Mutating a nanobody against a deaminase immunity protein

The surface covered by the binder was a stretch of β-strands and adjoining loops on the double-stranded DNA deaminase immunity protein of Burkholderia cenocepacia, where hydrophobic side chains lay among asparagines and acidic residues. The binder was a nanobody (VHH) of 116 residues. All structures and changes in binding described here were computed by a model, not measured.

Target sequence: MYADDFDGEIEIDEVDSLVEFLSRRPAFDANNFVLTFEESGFPQLNIFAKNDIAVVYYMDIGENFVSKGNSASGGTEKFYENKLGGEVDLSKDCVVSKEQMIEAAKQFFATKQRPEQLTWSEL

Starting nanobody: QLQLVESGGGLVQAGGSLRLSCTASGSAWSMGWFRQGPGKEREFVAYIQLGQGSTYYADSVKGRFTISRDNAKNTLYLQMNSLKSEDTAVYYCAAYESIEYLPFVWGKGTRVTVSS

Co-folded model of the target and the binder:
Amino acid sequence: MYADDFDGEIEIDEVDSLVEFLSRRPAFDANNFVLTFEESGFPQLNIFAKNDIAVVYYMDIGENFVSKGNSASGGTEKFYENKLGGEVDLSKDCVVSKEQMIEAAKQFFATKQRPEQLTWSEL
Amino acid sequence: QLQLVESGGGLVQAGGSLRLSCTASGSAWSMGWFRQGPGKEREFVAYIQLGQGSTYYADSVKGRFTISRDNAKNTLYLQMNSLKSEDTAVYYCAAYESIEYLPFVWGKGTRVTVSS
Repeated sequence: MYADDFDGEIEIDEVDSLVEFLSRRPAFDANNFVLTFEESGFPQLNIFAKNDIAVVYYMDIGENFVSKGNSASGGTEKFYENKLGGEVDLSKDCVVSKEQMIEAAKQFFATKQRPEQLTWSEL
Repeated sequence: QLQLVESGGGLVQAGGSLRLSCTASGSAWSMGWFRQGPGKEREFVAYIQLGQGSTYYADSVKGRFTISRDNAKNTLYLQMNSLKSEDTAVYYCAAYESIEYLPFVWGKGTRVTVSS
């Protein structure tokens, strides 16, 4: 599986390596992960992570989904696109735990399909 | 609404080079190139996530094509080297306008013809 983060691209072939990679927080207590099996980059998981929270996208050109959190009161949470910043404000409604993100990524690694362990909103 | 304007298409001999450009009317979260050859479905060529800088290439173009950007001009480039007759297609710029909603936008295309 191809995997990219703030520090560049690697290839992941074991689930334990995936879990270790998804724990990395190189700057701002944050990361942005891109996970795909296809050299085209689609379908992909695109993951904004900060500390113990994340927002997960499943993206396949024109067919896109975002994680849906358990309870939200409105407002936004700040995430980062790169190690120099690139701030993005994402809806708190989309925020899931780090543990939910890791389990979703493990299911994507195993099945190459949109993880069923998350609730999704279609975009 | 984001608008994409492609340029740089034309007629070139096999083994030659072209550079395609795509100018975006505003910010894009990611941009890429797709193509449609005669009697074929539209296929992926190259893609870049602009914030992180992640790049992707179709196997058929790896080592011959290079995607790049000019952040100051909101312009995406496709450098096409060692062109083959099978590269003959209409090339489309495409973009995700924002990460929040992921609206996907297409340009009108630019024609590339590779003669043998």

Numbering is sequential along each chain and follows no antibody scheme. At the start, binder Phe34, Phe44, Tyr47 and Tyr56 rested on the target loops around Phe42 and Ile61, and binder Lys62 formed a salt bridge with target Glu39. Binder Trp29, Tyr96, Ile99 and Leu102 covered the strands bearing target Phe48, Tyr57 and Met59.

Following Ser30Gly + Gln52Leu + Glu97Pro + Pro103Lys, the first trial, the complex was predicted to be more stable than the starting one. Binder Gln52 had lain against target Asp5 alone, whereas leucine also reached Asp4, Phe6 and Asn32, giving the phenylalanine a nonpolar partner. Binder Lys103 grazed target Leu123, and positions 30 and 97 made no lasting contact before or after. No single mutation could be credited, and all four were carried forward in the best design so far.

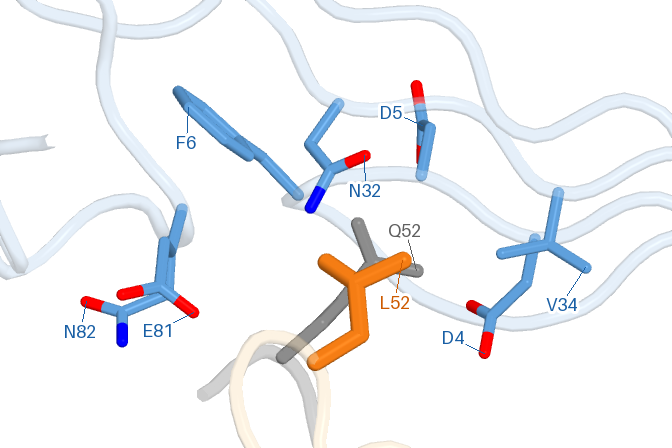
Gln52Leu, with the old side chain in gray, the new one in orange and target residues including Asp4, Asp5, Phe6 and Asn32 in blue. The close-ups each come from a single predicted structure, whose polar contacts are dashed; the description keeps to bonds found in a majority of the models.

With Gly51Asn, predicted binding stayed about where it was. The glycine backbone had hydrogen-bonded to target Asn82, while the asparagine bonded to target Asn32 and Asn46. Binder Gln49 lost its own bond to Asn46, so the polar contacts may simply have been redistributed. The mutation was not kept.

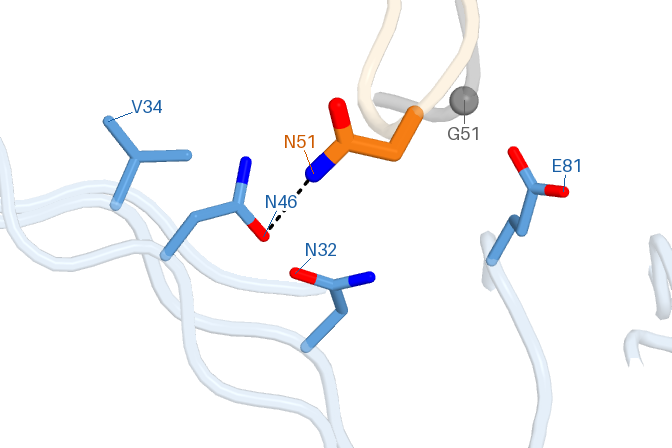
Gly51Asn beside target Asn32, Val34, Asn46 and Glu81.

For modelled binding, Gly51His + Tyr56Leu + Leu102Met + Lys103Trp was very harmful. The replaced residues had touched several parts of the target, with binder Tyr56 on Ser40 and Gly41 and binder Leu102 on Tyr57, Met59, Asn64 and Leu123. The variant could not be placed reliably, so there were no new contacts to explain the loss.

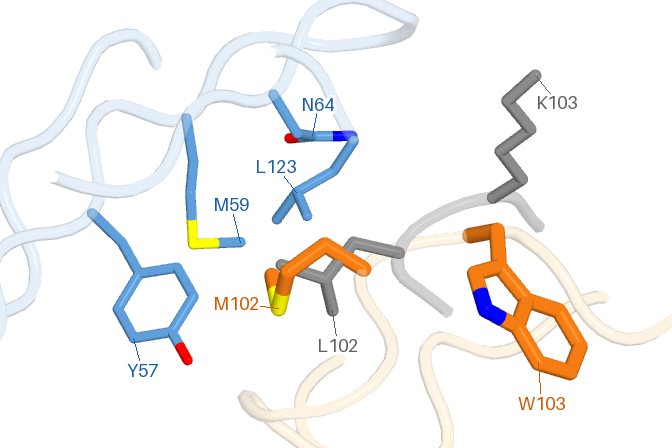
Leu102Met and Lys103Trp with target Tyr57, Met59, Asn64 and Leu123.

As a variant of the best design so far, Leu52Ile + Tyr96Thr + Glu100Asn + Leu102Met was predicted to be a far weaker binder. Binder Tyr96 had rested on target Met59 and hydrogen-bonded to target Asn64, a reach that threonine probably could not match. With no dependable structure, however, any of the mutations could have been responsible.

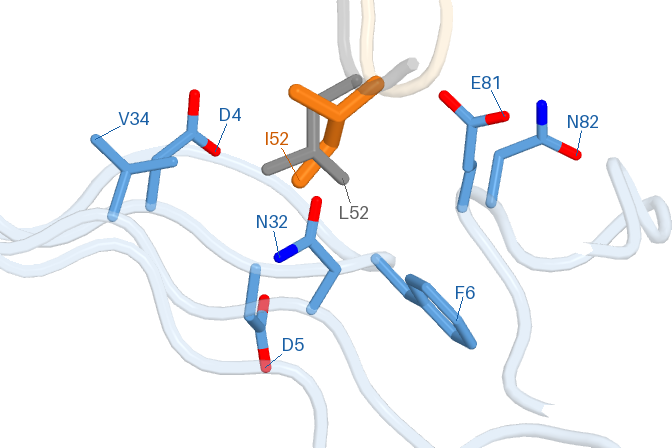
Leu52Ile near target Asp4, Asp5, Phe6 and Asn32.

After Trp29Phe + Tyr101Glu + Lys103Pro + Phe104Trp, the modelled complex was much less stable. Binder Trp29 had only brushed target Glu81, whereas phenylalanine settled against target Phe48, Val88 and Leu90. Binder Trp104 met target Asn64, which lost its hydrogen bond to binder Tyr96, and the new residues at 101 and 103 skimmed target Leu123. These contacts did not account for so large a decline.

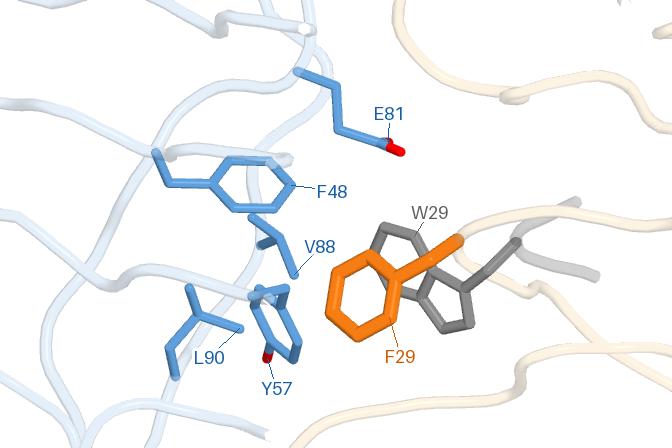
Trp29Phe among target Phe48, Tyr57, Glu81, Val88 and Leu90.

Predicted binding went down with Tyr56Gln. The tyrosine had covered target Ser40 and Gly41, while glutamine touched Thr36 and Gly41. Other contacts shifted in both directions, and binder Phe44 left target Ile61. A flat aromatic ring may suit this loop of small residues better than a flexible amide does.

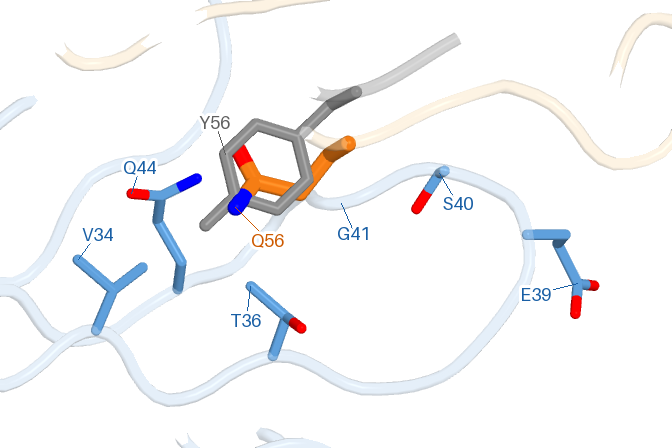
Tyr56Gln beside target Thr36, Glu39, Ser40 and Gly41.

Trp29Arg was severely detrimental to computed binding. In place of the tryptophan's light touch on target Glu81, arginine formed a salt bridge with it, hydrogen-bonded to target Asn32 and Asn46, and lay against target Phe48. Binder Gly51 lost its bond to target Asn82. The cost of partly burying a charge may have outweighed the new bonds, although the contacts alone would have suggested a gain.

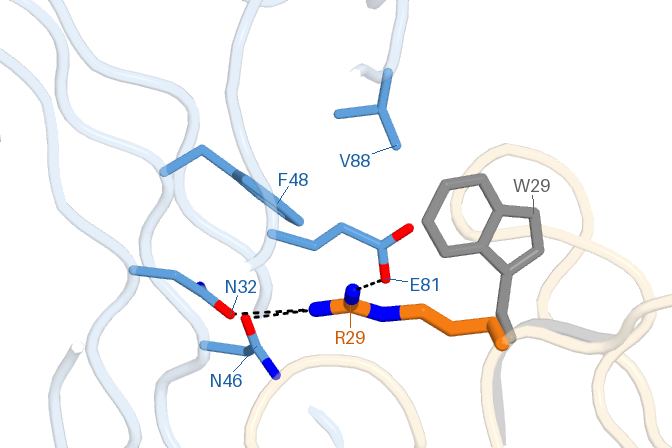
Trp29Arg with target Asn32, Asn46, Phe48 and Glu81.

Lys103Pro, a return to the starting residue, gave a far weaker predicted binder than the best design so far. Lysine had scarcely reached target Leu123 and proline made no steady contact, so the effect was probably indirect. Proline restricts the backbone, and the neighbouring binder Leu102 came away from target Tyr57. The same mutation may have contributed to the decline in the fifth trial.

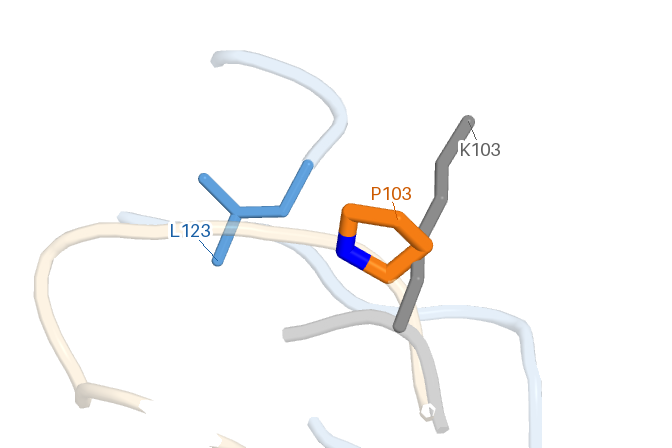
Lys103Pro near target Leu123.

Following Trp29Phe alone, the complex was predicted to be more stable. The smaller ring exchanged a marginal contact with target Glu81 for packing against target Met59, and binder Tyr57 gained a backbone hydrogen bond with target Glu39. Taken with the arginine result, this suggested that the site suited a compact, nonpolar ring. The variant became the best design so far.

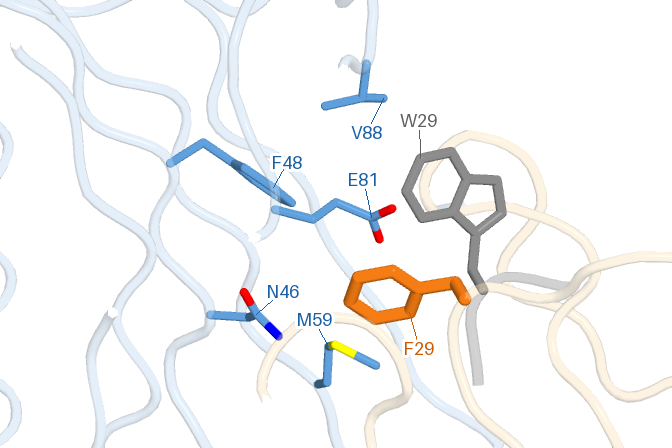
Trp29Phe beside target Asn46, Phe48, Met59 and Glu81.

With Phe104Trp, computed binding held about level. Phenylalanine had made only glancing contact with target Ile61, and tryptophan did likewise with target Ile61 and Gly62. The larger ring apparently found little more to cover, and Phe104 was retained.

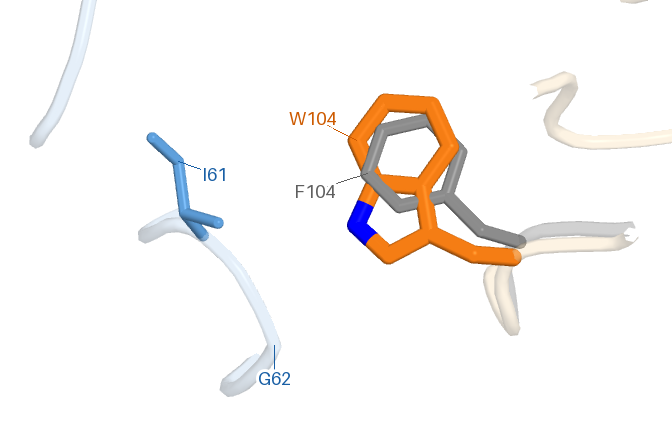
Phe104Trp next to target Ile61 and Gly62.

For predicted binding, Leu52His was of little consequence. Histidine kept the leucine's contacts with target Asp5 and Asn32, traded Phe6 for Asp4, and added a hydrogen bond to Asn32. A polar gain seemed to balance a hydrophobic loss, and the leucine stayed.

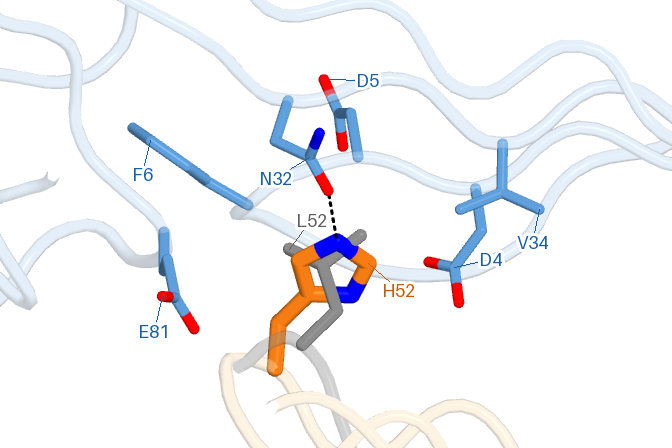
Leu52His among target Asp4, Asp5, Phe6 and Asn32.

The Tyr96Arg variant was expected to bind about as well as the best design so far. Arginine preserved the hydrogen bond to target Asn64 and added one to the backbone of target Asp60, but gave up the tyrosine's packing on target Met59. Either long side chain could apparently serve as a partner for Asn64, and the mutation was not adopted.

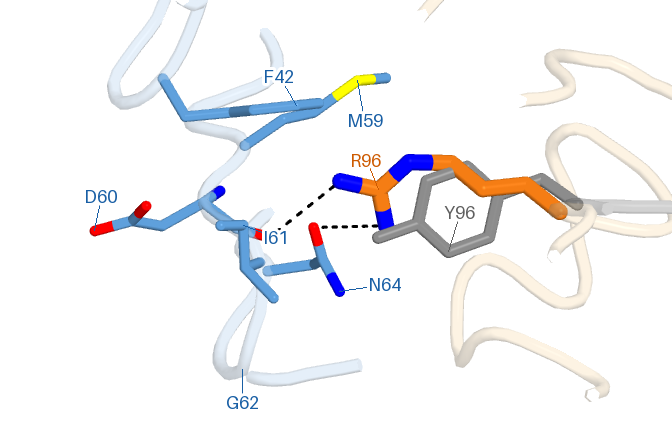
Tyr96Arg with target Met59, Asp60, Ile61 and Asn64.

After Ser54Lys, the modelled complex was probably less stable. Serine had hydrogen-bonded to target Asp4, and lysine formed salt bridges with target Asp4 and Glu9. However, binder Leu52 left target Asp5, and binder Tyr57 lost its backbone bond to target Glu39. Surface salt bridges often yield little, and these may not have repaid the disturbance.

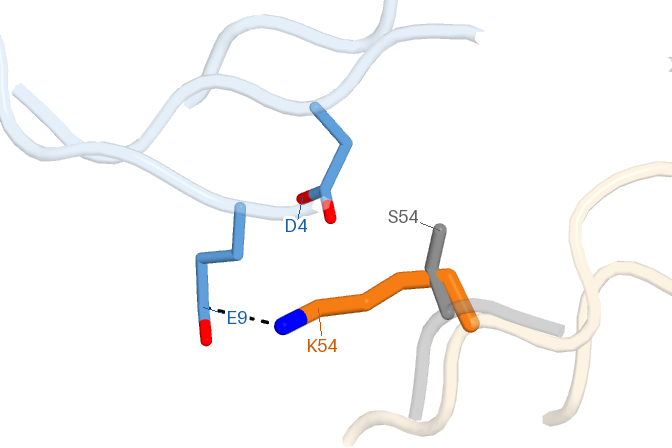
Ser54Lys beside target Asp4 and Glu9.

With Tyr56Thr + Ile99Met + Glu100Arg + Leu102Met, predicted binding fell steeply. Binder Ile99 and Leu102 had together covered target Phe48, Tyr57 and Met59, and no trustworthy arrangement emerged for their replacements. Losing both branched side chains along with the ring at position 56 was a plausible cause, but the effects could not be separated.

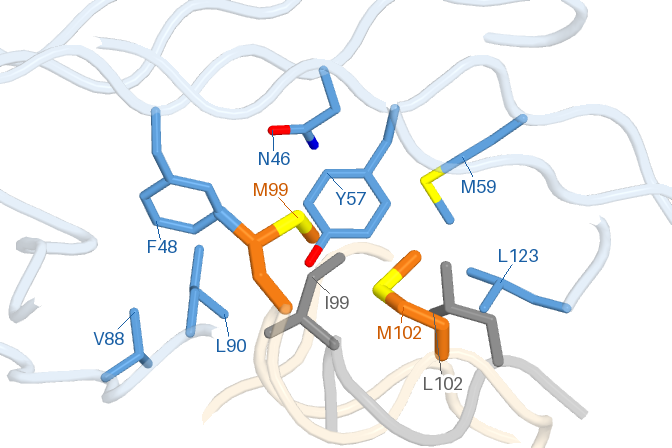
Ile99Met and Leu102Met with target Phe48, Tyr57, Met59 and Leu123.

Leu52Ser + Ser54Asn + Tyr96Leu + Leu102Tyr did great harm to modelled binding. Binder Ser52 lost the leucine's packing around target Phe6, and binder Asn54 and Leu96 lacked the former hydrogen bonds to target Asp4 and Asn64, respectively. Of the target residues that Leu102 had touched, tyrosine kept only Leu123. The interface thinned in several places, leaving no single mutation to blame.

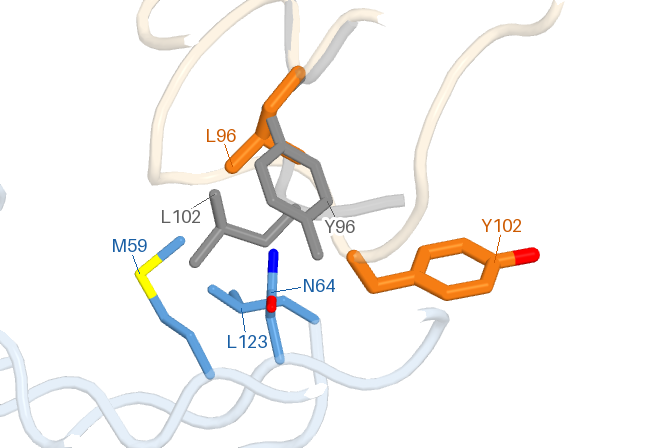
Leu102Tyr and Tyr96Leu near target Met59, Asn64 and Leu123, with the old binder laid onto the new pose.

Compared with the best design so far, the Tyr47Arg variant was a far weaker binder in the model. The tyrosine had lain against target Phe42, and with arginine the nanobody could no longer be positioned with confidence. Since nothing else was mutated, this aromatic pairing appeared to be an anchor that a flexible, charged side chain could not replace.

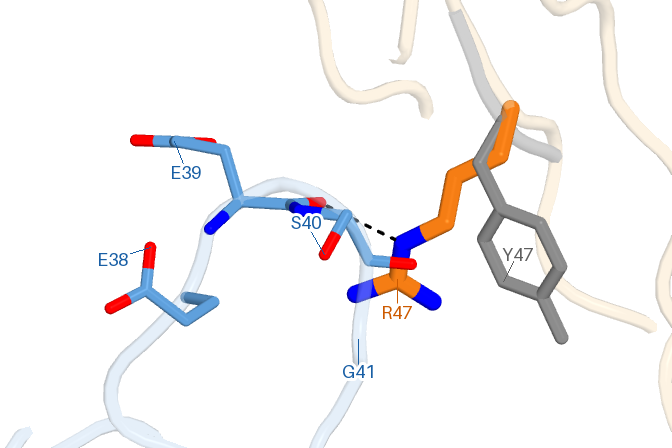
Tyr47Arg near target Glu38, Glu39, Ser40 and Gly41, with the old binder laid onto the new pose.

Following Gln49Arg, the predicted complex was about equally stable. Arginine kept the glutamine's hydrogen bond to target Asn32 and added one to the backbone of target Glu81, while binder Gly51 lost its bond to target Asn82. The changes seemed to cancel, and Gln49 remained.

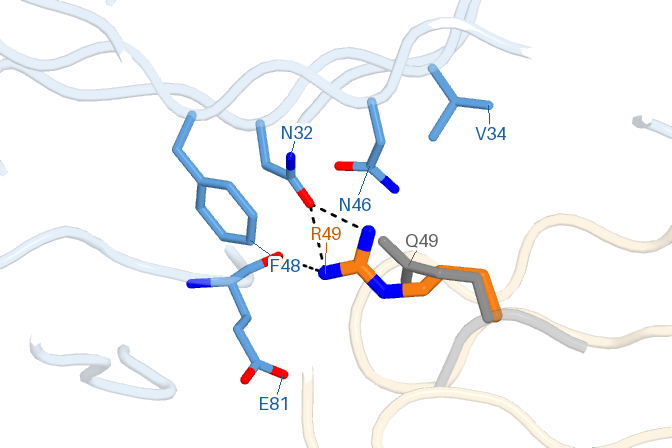
Gln49Arg among target Asn32, Val34, Asn46, Phe48 and Glu81.

With Tyr101Glu, predicted binding went up, and the mutation was kept. Neither residue made steady contact with the target. Binder Phe29 moved from target Met59 to Phe48 and Glu81, and binder Glu100 settled against target Leu90. Glutamate may have favored a different set of the binder's loop, but the contacts offered no direct explanation.

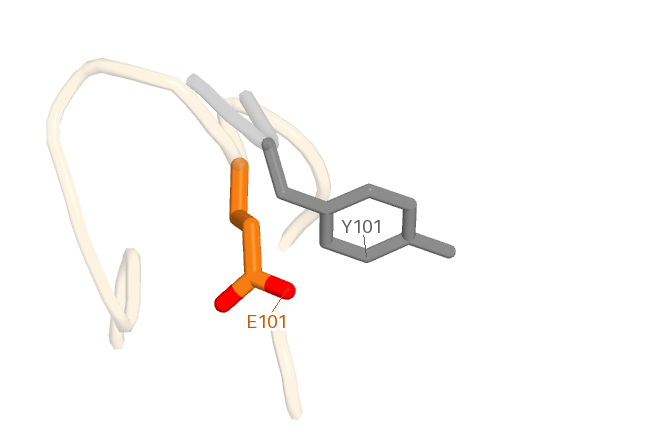
Tyr101Glu, with no target residue close enough to be drawn.

The best design overall carried Trp29Phe + Ser30Gly + Gln52Leu + Glu97Pro + Tyr101Glu + Pro103Lys. It was predicted to bind far better than the starting nanobody, and its interface was modelled with confidence.

Final nanobody: QLQLVESGGGLVQAGGSLRLSCTASGSAFGMGWFRQGPGKEREFVAYIQLGLGSTYYADSVKGRFTISRDNAKNTLYLQMNSLKSEDTAVYYCAAYPSIEELKFVWGKGTRVTVSS

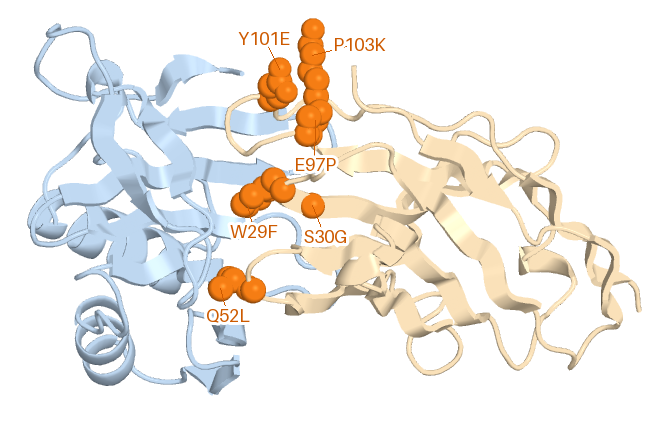
The whole final complex, with the target in pale blue, the binder in pale orange and the side chains that differ from the start as orange spheres.

Taken together, the predictions favored aromatic and branched nonpolar side chains on this target. Single mutations supported binder Tyr47 against target Phe42, binder Tyr56 over target Ser40 and Gly41, and phenylalanine at binder position 29. Binder Ile99 and Leu102 covered the patch around target Tyr57, and every variant lacking Leu102 fared far worse, although it was never replaced alone. Leucine and histidine served similarly at binder position 52. Positions 49 and 96 accepted long side chains able to hydrogen-bond to target Asn32 and Asn64, respectively, while position 54 probably suited a small partner for target Asp4. Glutamate was preferred to tyrosine at position 101, away from direct contact.

The predictions argued against proline at binder position 103 and against adding positive charge merely because the target was acidic. Arginine was tolerated at positions 49 and 96 but strongly disfavored at 29 and 47, and neither single mutation that created new salt bridges improved predicted binding.